# Tuning a minibinder against a bacterial beta propeller

A binder for this site has to cover exposed aromatic side chains, satisfy the backbone of a strand edge and accommodate nearby charges, all with one small fold. The target is a bacterial WD40-like Beta Propeller Repeat, and the binder is an 86-residue miniprotein. All structures and binding changes here were computed by a structure prediction model, not measured.

Target sequence: MSAAVNQGKYIAHPFVAPDESYLMWDAEKDGESTPDIYISFRQQDGSWGEAINMGDTINTPLYEQRPKVTPDGKYLFFWKGDVKTRDDGSRYVVGSPYWVDAKIIETLRPKE

Starting binder: SYVYELVFNVKEGGKEKEPEPDEKELDKFTVIAFNTMTPFFKELDKDPKKEKKLFKKYEKIFDKEFGKLLPKLTFKVKIPKEDENN

Predicted structure:
């Protein structure tokens, strides 16, 4: 499947912040790379801003998926691992869930 | 800052190996892991001194919740060693 069918980026496992001020998801940039976690901040008109790759502190050559934030906004959750393909073509993940300090999100928030 | 990793294995025939979840299983693991550990962090923030006691409490809850989906799953929470002072 080409990126053109997905109109550039596709959104997988979307998560809206508890305060609704940002949206996170995982996406493959060109169909040949592993999924990375992206974030978009709500703009003053209520629309979502440009997608921002969450950076090398979070995203690696491994598979980063399913971002979430705890209800109090303090911990960022995501799955980190590698994707394997079985002989029959089915896929599975080897890896772990991680929680990190969610302060990284505020470093990415656009300044006014 | 702290990084918490949940490490789990499948125990079969007395041997541990890494679990091989498909996408549907991964979705279920994610929901269980996130929902189970969210109250852990809330309790930890209130009383950081009880971290090890809280880990033991939530390991039991994890074992119960994961046992419903993947029998014979074993797990443990990995505490980051680089931030032992925090």
């Amino acid at each position: 499947m080409s990126a053109a069918v997905n109109q550039g980026k596709y959104i997988a496992h979307p998560f809206v912040a508890p305060d609704e001020s940002y949206l996170m998801w995982d996406a493959e940039k060109d169909g040949e790379s592993t999924p990375d976690i992206y974030i978009s901040f709500r703009q003053q008109d209520g629309s979502w801003g440009e997608a921002i790759n969450m950076g090398d502190t979070i995203n690696t050559p491994l598979y980063e998926q399913r971002p979430k934030v705890t209800p109090d906004g303090k911990y960022l959750f995501f799955w980190k691992g590698d994707v394997k393909t079985r002989d029959d073509g089915s896929r599975y993940v080897v890896g772990s869930p991680y929680w990190v300090d969610a302060k990284i999100i505020e470093t990415l928030r656009p300044k006014e | 800052s702290y990084v918490y990793e949940l490490v789990f294995n499948v125990k079969e025939g007395g041997k541990e190996k890494e679990p091989e979840p498909d996408e549907k299983e991964l979705d279920k693991f994610t929901v269980i892991a996130f929902n189970t550990m969210t109250p852990f962090f809330k309790e930890l923030d209130k009383d950081p001194k009880k971290e090890k006691k809280l880990f033991k409490k939530y390991e039991k809850i994890f074992d119960k919740e994961f046992g419903k989906l993947l029998p014979k799953l074993t797990f443990k929470v990995k505490i980051p060693k680089e931030d032992e002072n925090n």

In the starting model, the binder's first strand paired with the target's Ser96 to Trp99 segment. Its first helix ran from the target's Arg66 and Trp79 across Phe77 to Tyr75, and the loop before that helix met Tyr92 and Val93. This design was the first lead, and each mutant was built on and compared with the current lead.

## 1. F41Y

F41Y, in the first helix, was predicted to be very harmful. The binder's Phe41 had rested against the target's Tyr75 and Trp99, whereas the mutant could not be placed reliably. The added hydroxyl may have been crowded, or buried without a partner. The lead was unchanged.

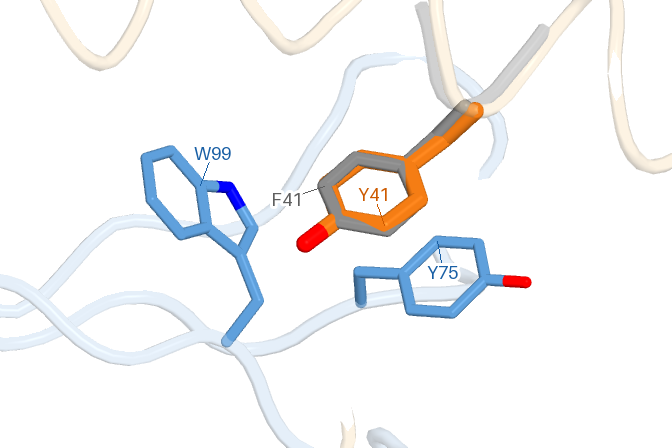
F41Y beside the target's Tyr75 and Trp99, with the old side chain gray, the new one orange and target residues blue. Only one of the repeated predictions is pictured each time, with dashes for its possible hydrogen bonds; only those that persist from model to model count as bonds in the text.

## 2. Y4V + E23Y + F34I

Y4V + E23Y + F34I scored far below the current lead and was dropped. The binder's Tyr4 had paired backbones with the target's Trp99, Glu23 had formed a salt bridge with Arg66, and Phe34 had covered Lys68, Val69, Thr70 and Phe77. No dependable complex emerged. Losing either the charge or an aromatic ring could have been responsible.

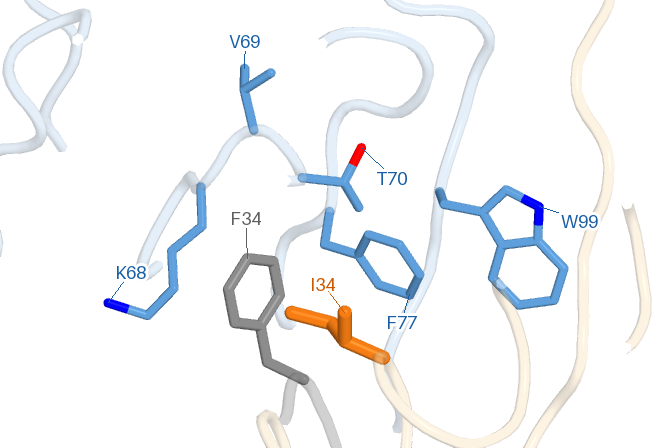
F34I with the target's Lys68, Val69, Thr70, Phe77 and Trp99.

## 3. D47H

D47H was predicted to be harmless but brought no gain, so it was not kept. Neither side chain at this binder loop position touched the target consistently, which probably explains the indifference.

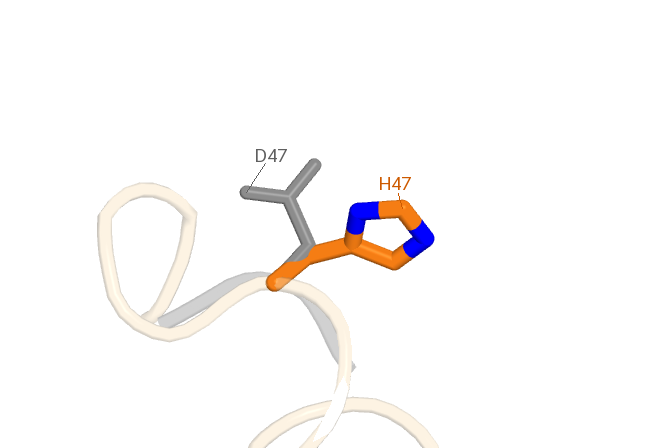
D47H, with no target residue near enough to draw.

## 4. L6Q

L6Q made the binder far less likely to bind, by the model, and was discarded. Leu6, in the first strand, had hydrogen-bonded through its backbone to the target's Ser96 and Pro97 while lying against Pro97 and Trp99. With glutamine, the binding mode became uncertain. A polar amide seems poorly suited to those nonpolar rings.

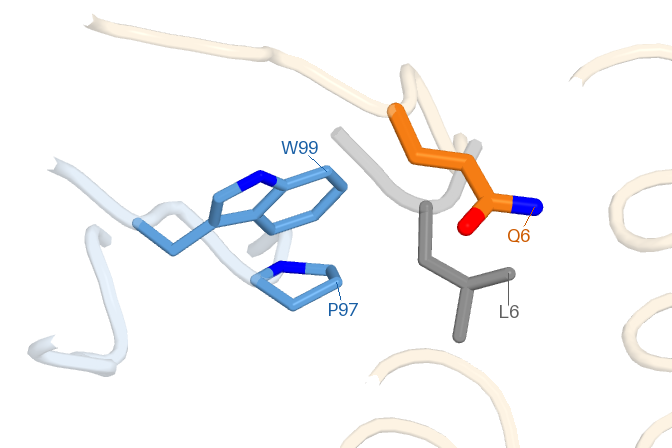
L6Q near the target's Pro97 and Trp99.

## 5. Y4E

Y4E was computed to be strongly unfavorable and was rejected. The binder's Tyr4 had held the target's Trp99 through its backbone, and the mutant had no trustworthy placement. That contact alone does not explain a side-chain preference, though glutamate might support the strand less well than tyrosine.

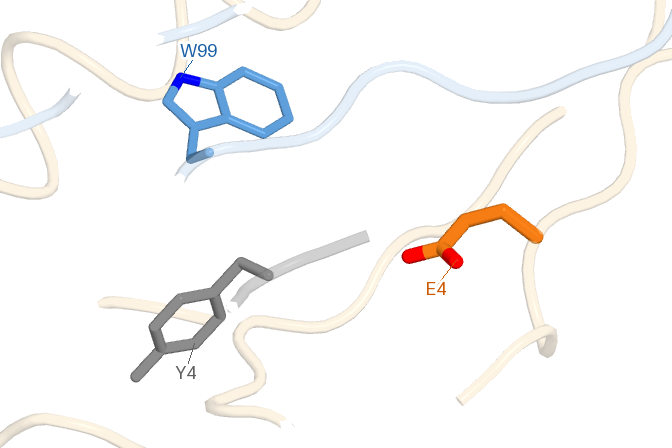
Y4E beside the target's Trp99, with the mutant laid onto the earlier design's pose.

## 6. E5I + E20I + L26W

E5I + E20I + L26W scored about level with the current lead, which stayed. The binder's Ile5 still touched the target's Tyr98 but lacked glutamate's hydrogen bonds. In the loop, Ile20 met Arg91 and Tyr92, while helix residue Trp26 kept Trp79 and Val93 but lost Arg66. Hydrogen bonds came and went elsewhere, so gains and losses may have cancelled.

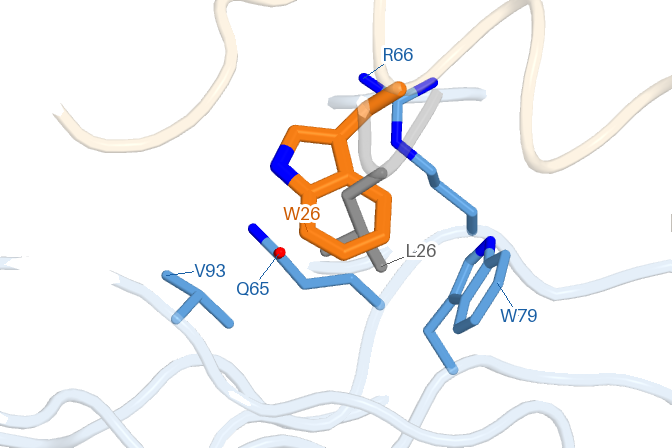
L26W among the target's Gln65, Arg66, Trp79 and Val93.

## 7. F8L + E20Q

F8L + E20Q left predicted affinity essentially unchanged and was not adopted. In the first strand, Phe8 had lain on the target's Pro97, whereas Leu8 only grazed Trp79. The binder's Gln20 stayed against Tyr92 without the backbone hydrogen bond to Arg86. Neither lost contact appeared essential.

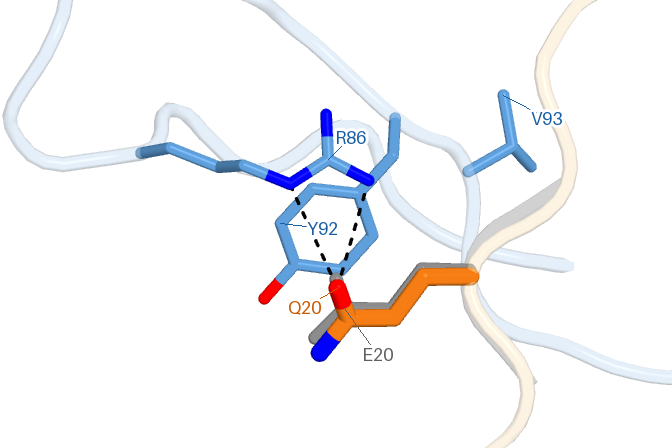
E20Q with the target's Arg86, Tyr92 and Val93.

## 8. E23D + D27Y + T38V

Predicted affinity was much lower for E23D + D27Y + T38V, and the lead stood. The binder's Glu23 and Asp27 had both formed salt bridges with the target's Arg66, and Thr38, farther along the helix, had touched Thr70 and Pro71. The model found no convincing arrangement for the mutant. Shortening one acid and removing the other is a plausible cause, though Val38 may have contributed.

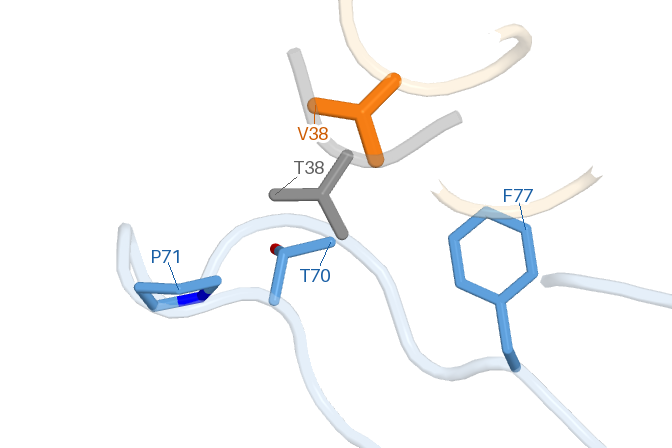
T38V near the target's Thr70, Pro71 and Phe77.

## 9. Y2N + E5Q + T38S

Y2N + E5Q + T38S scored above the current lead and replaced it. Near the binder's N terminus, Asn2 only brushed the target's Trp99, Val100 and Asp101, as tyrosine had. Gln5 preserved the hydrogen bonds to Ser96 and Tyr98 without a negative charge, and the smaller Ser38 eased away from Thr70 and Pro71. These contacts offer no clear explanation, and no one mutation can take the credit.

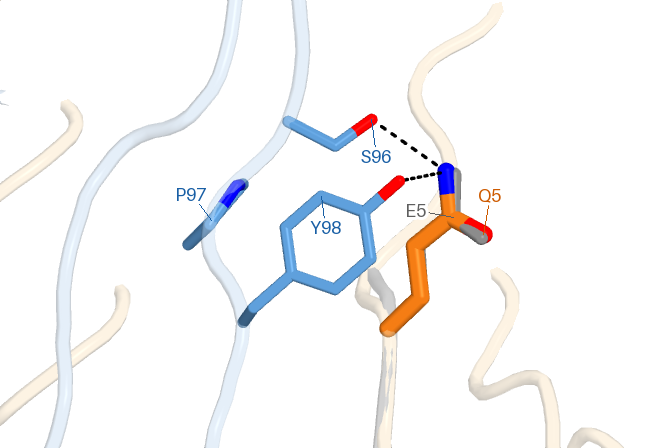
E5Q beside the target's Ser96, Pro97 and Tyr98.

## 10. E51L

E51L, in the second helix, was predicted to be helpful and was carried forward. Glu51 had made no lasting target contact, and Leu51 only skimmed the target's Trp99. However, the binder's Tyr4 and Phe40 now settled against that tryptophan, while Leu6 lost touch with it. Replacing a charge with a hydrocarbon may have improved the nonpolar enclosure around the indole ring.

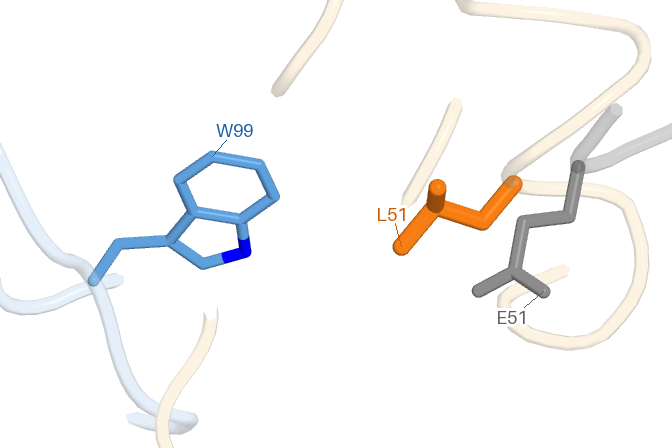
E51L near the target's Trp99, with the old binder laid onto the new pose.

## 11. E20Q + P21M

E20Q + P21M was more likely to bind, by the model, and became the lead. The binder's Gln20 remained on the target's Tyr92. Pro21 had been only loosely engaged in the preceding lead, but Met21 reached Trp79 and paired its backbone with Val93. Methionine offers a longer nonpolar side chain and a backbone NH that proline lacks. Either might have helped, although this mutation was not tried alone.

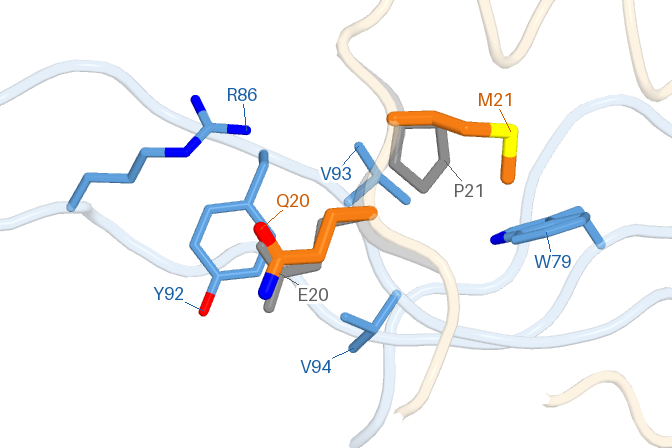
E20Q + P21M with the target's Trp79, Arg86, Tyr92, Val93 and Val94.

## 12. L6W + V7W + E23Q

L6W + V7W + E23Q was computed to be highly unfavorable and was set aside. The binder's Trp6 kept the target's Pro97 but lost the backbone bond to Ser96, and Trp7 gave up valine's faint contact with that serine. Gln23 hydrogen-bonded to Arg66 in place of the salt bridge. Extra bulk on the strand, the missing charge or both could account for the drop.

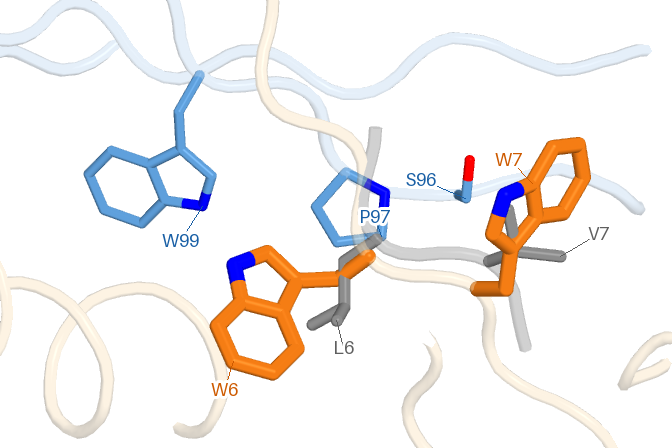
L6W + V7W along the target's Ser96, Pro97 and Trp99.

## 13. Y4M + E18Q

Y4M + E18Q scored well below the current lead and was not retained. The binder's Met4 kept tyrosine's contacts with the target's Trp99, and loop residue Gln18 still touched Val94. In the helix, though, Phe40 lost Trp99, and Phe41 lost Thr70 and Phe77. Tyrosine may help organize the aromatic cluster, but the two mutations were not separated.

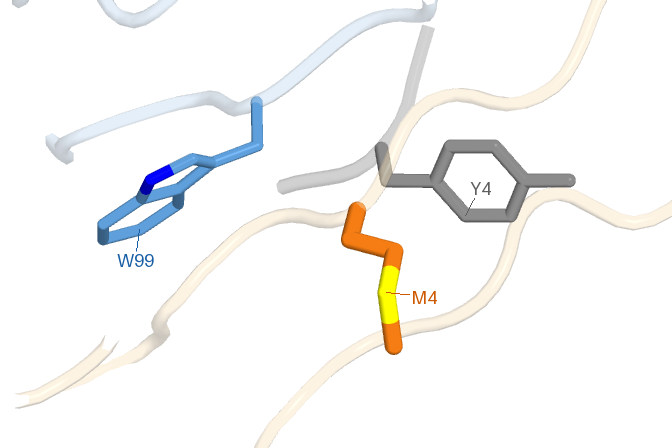
Y4M beside the target's Trp99.

## 14. Q5E + D45E

Q5E + D45E was predicted to be very harmful, leaving the lead in place. The binder's Glu5 made the same contacts as glutamine. At the helix end, Glu45 gained a salt bridge to the target's Lys74 and a hydrogen bond to Tyr75, and it avoided aspartate's closeness to Asp72. Yet the binder's Tyr4 and Phe40 both left Trp99, a loss that may have outweighed the attractive polar contacts.

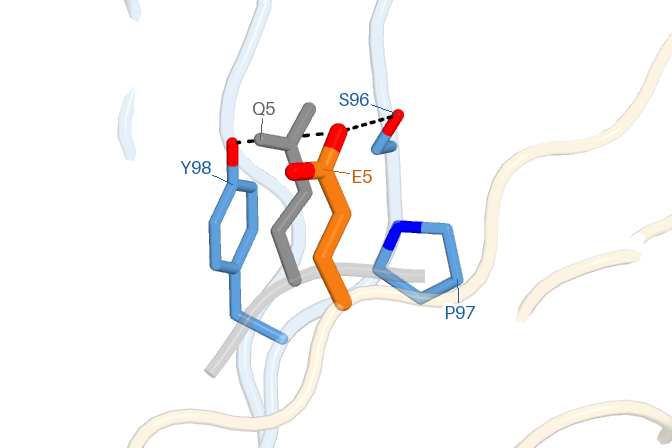
Q5E with the target's Ser96, Pro97 and Tyr98.

## 15. F8L + M21L + V31W

Predicted affinity was higher for F8L + M21L + V31W, which took over as lead. The binder's Leu8 touched the target's Trp79 and Ser96 as well as Pro97, and Leu21 preserved methionine's contacts. On the helix, Val31 had hardly reached Lys68, whereas Trp31 lay against both Lys68 and Phe15. Broader nonpolar coverage may explain the gain. F8L had been part of a neutral pair in mutant 7, so its value may depend on its neighbors.

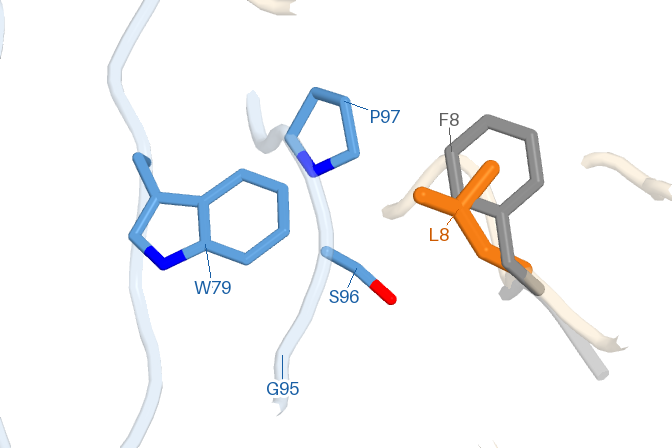
F8L among the target's Trp79, Gly95, Ser96 and Pro97.

## 16. L6I + P19R

L6I + P19R was far less likely to bind, by the model, and was rejected. The binder's Ile6 gained contact with the target's Trp99 but lost the backbone bond to Ser96, and Leu8 came away from Trp79, Ser96 and Pro97. Arg19 lost proline's light touch on Val93 and Val94. Branching near the backbone may have displaced the strand, or removing proline may have loosened the loop.

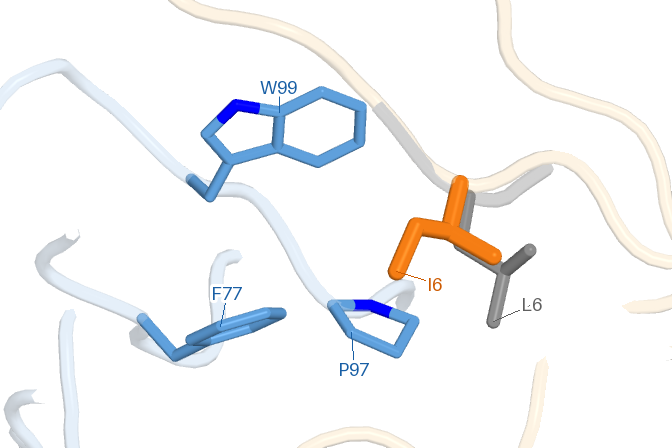
L6I near the target's Phe77, Pro97 and Trp99.

## What this target wants from a binder

The best design was mutant 15, which carried Y2N + E5Q + F8L + E20Q + P21L + V31W + T38S + E51L. It scored far above the start, with a confidently predicted interface.

Final binder: SNVYQLVLNVKEGGKEKEPQLDEKELDKFTWIAFNTMSPFFKELDKDPKKLKKLFKKYEKIFDKEFGKLLPKLTFKVKIPKEDENN

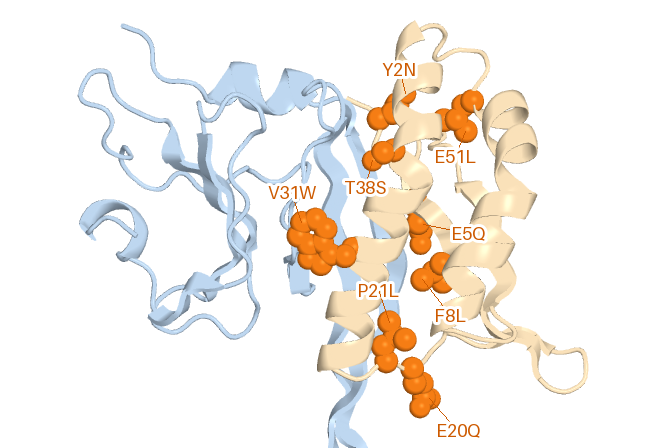
The final complex, with the target pale blue, the binder pale orange and side chains that differ from the start as orange spheres.

The predictions favor a binder strand paired with the target's Ser96 to Trp99 edge, carrying Tyr4, Leu6 and a hydrogen-bonding Gln5. Every mutant that replaced Tyr4 or Leu6 fared much worse, although only Y4E and L6Q were tried alone.

They also favor nonpolar cover for the target's aromatic rings. The binder's Met37, Phe40 and Phe41 surrounded Trp99, with Leu51 nearby, while Leu8, Leu21 and Leu26 met Trp79. Phe34 covered Phe77, and Trp31 extended the interface to Phe15. The binder's acidic Glu23 and Asp27 appear worth keeping opposite Arg66, though that evidence came from combined mutations.

The modelled results argue against a hydroxyl on Phe41, a polar side chain at binder position 6 or an acid at position 4. They also caution against accepting a new salt bridge at the rim if it comes with looser packing around the target's Trp99.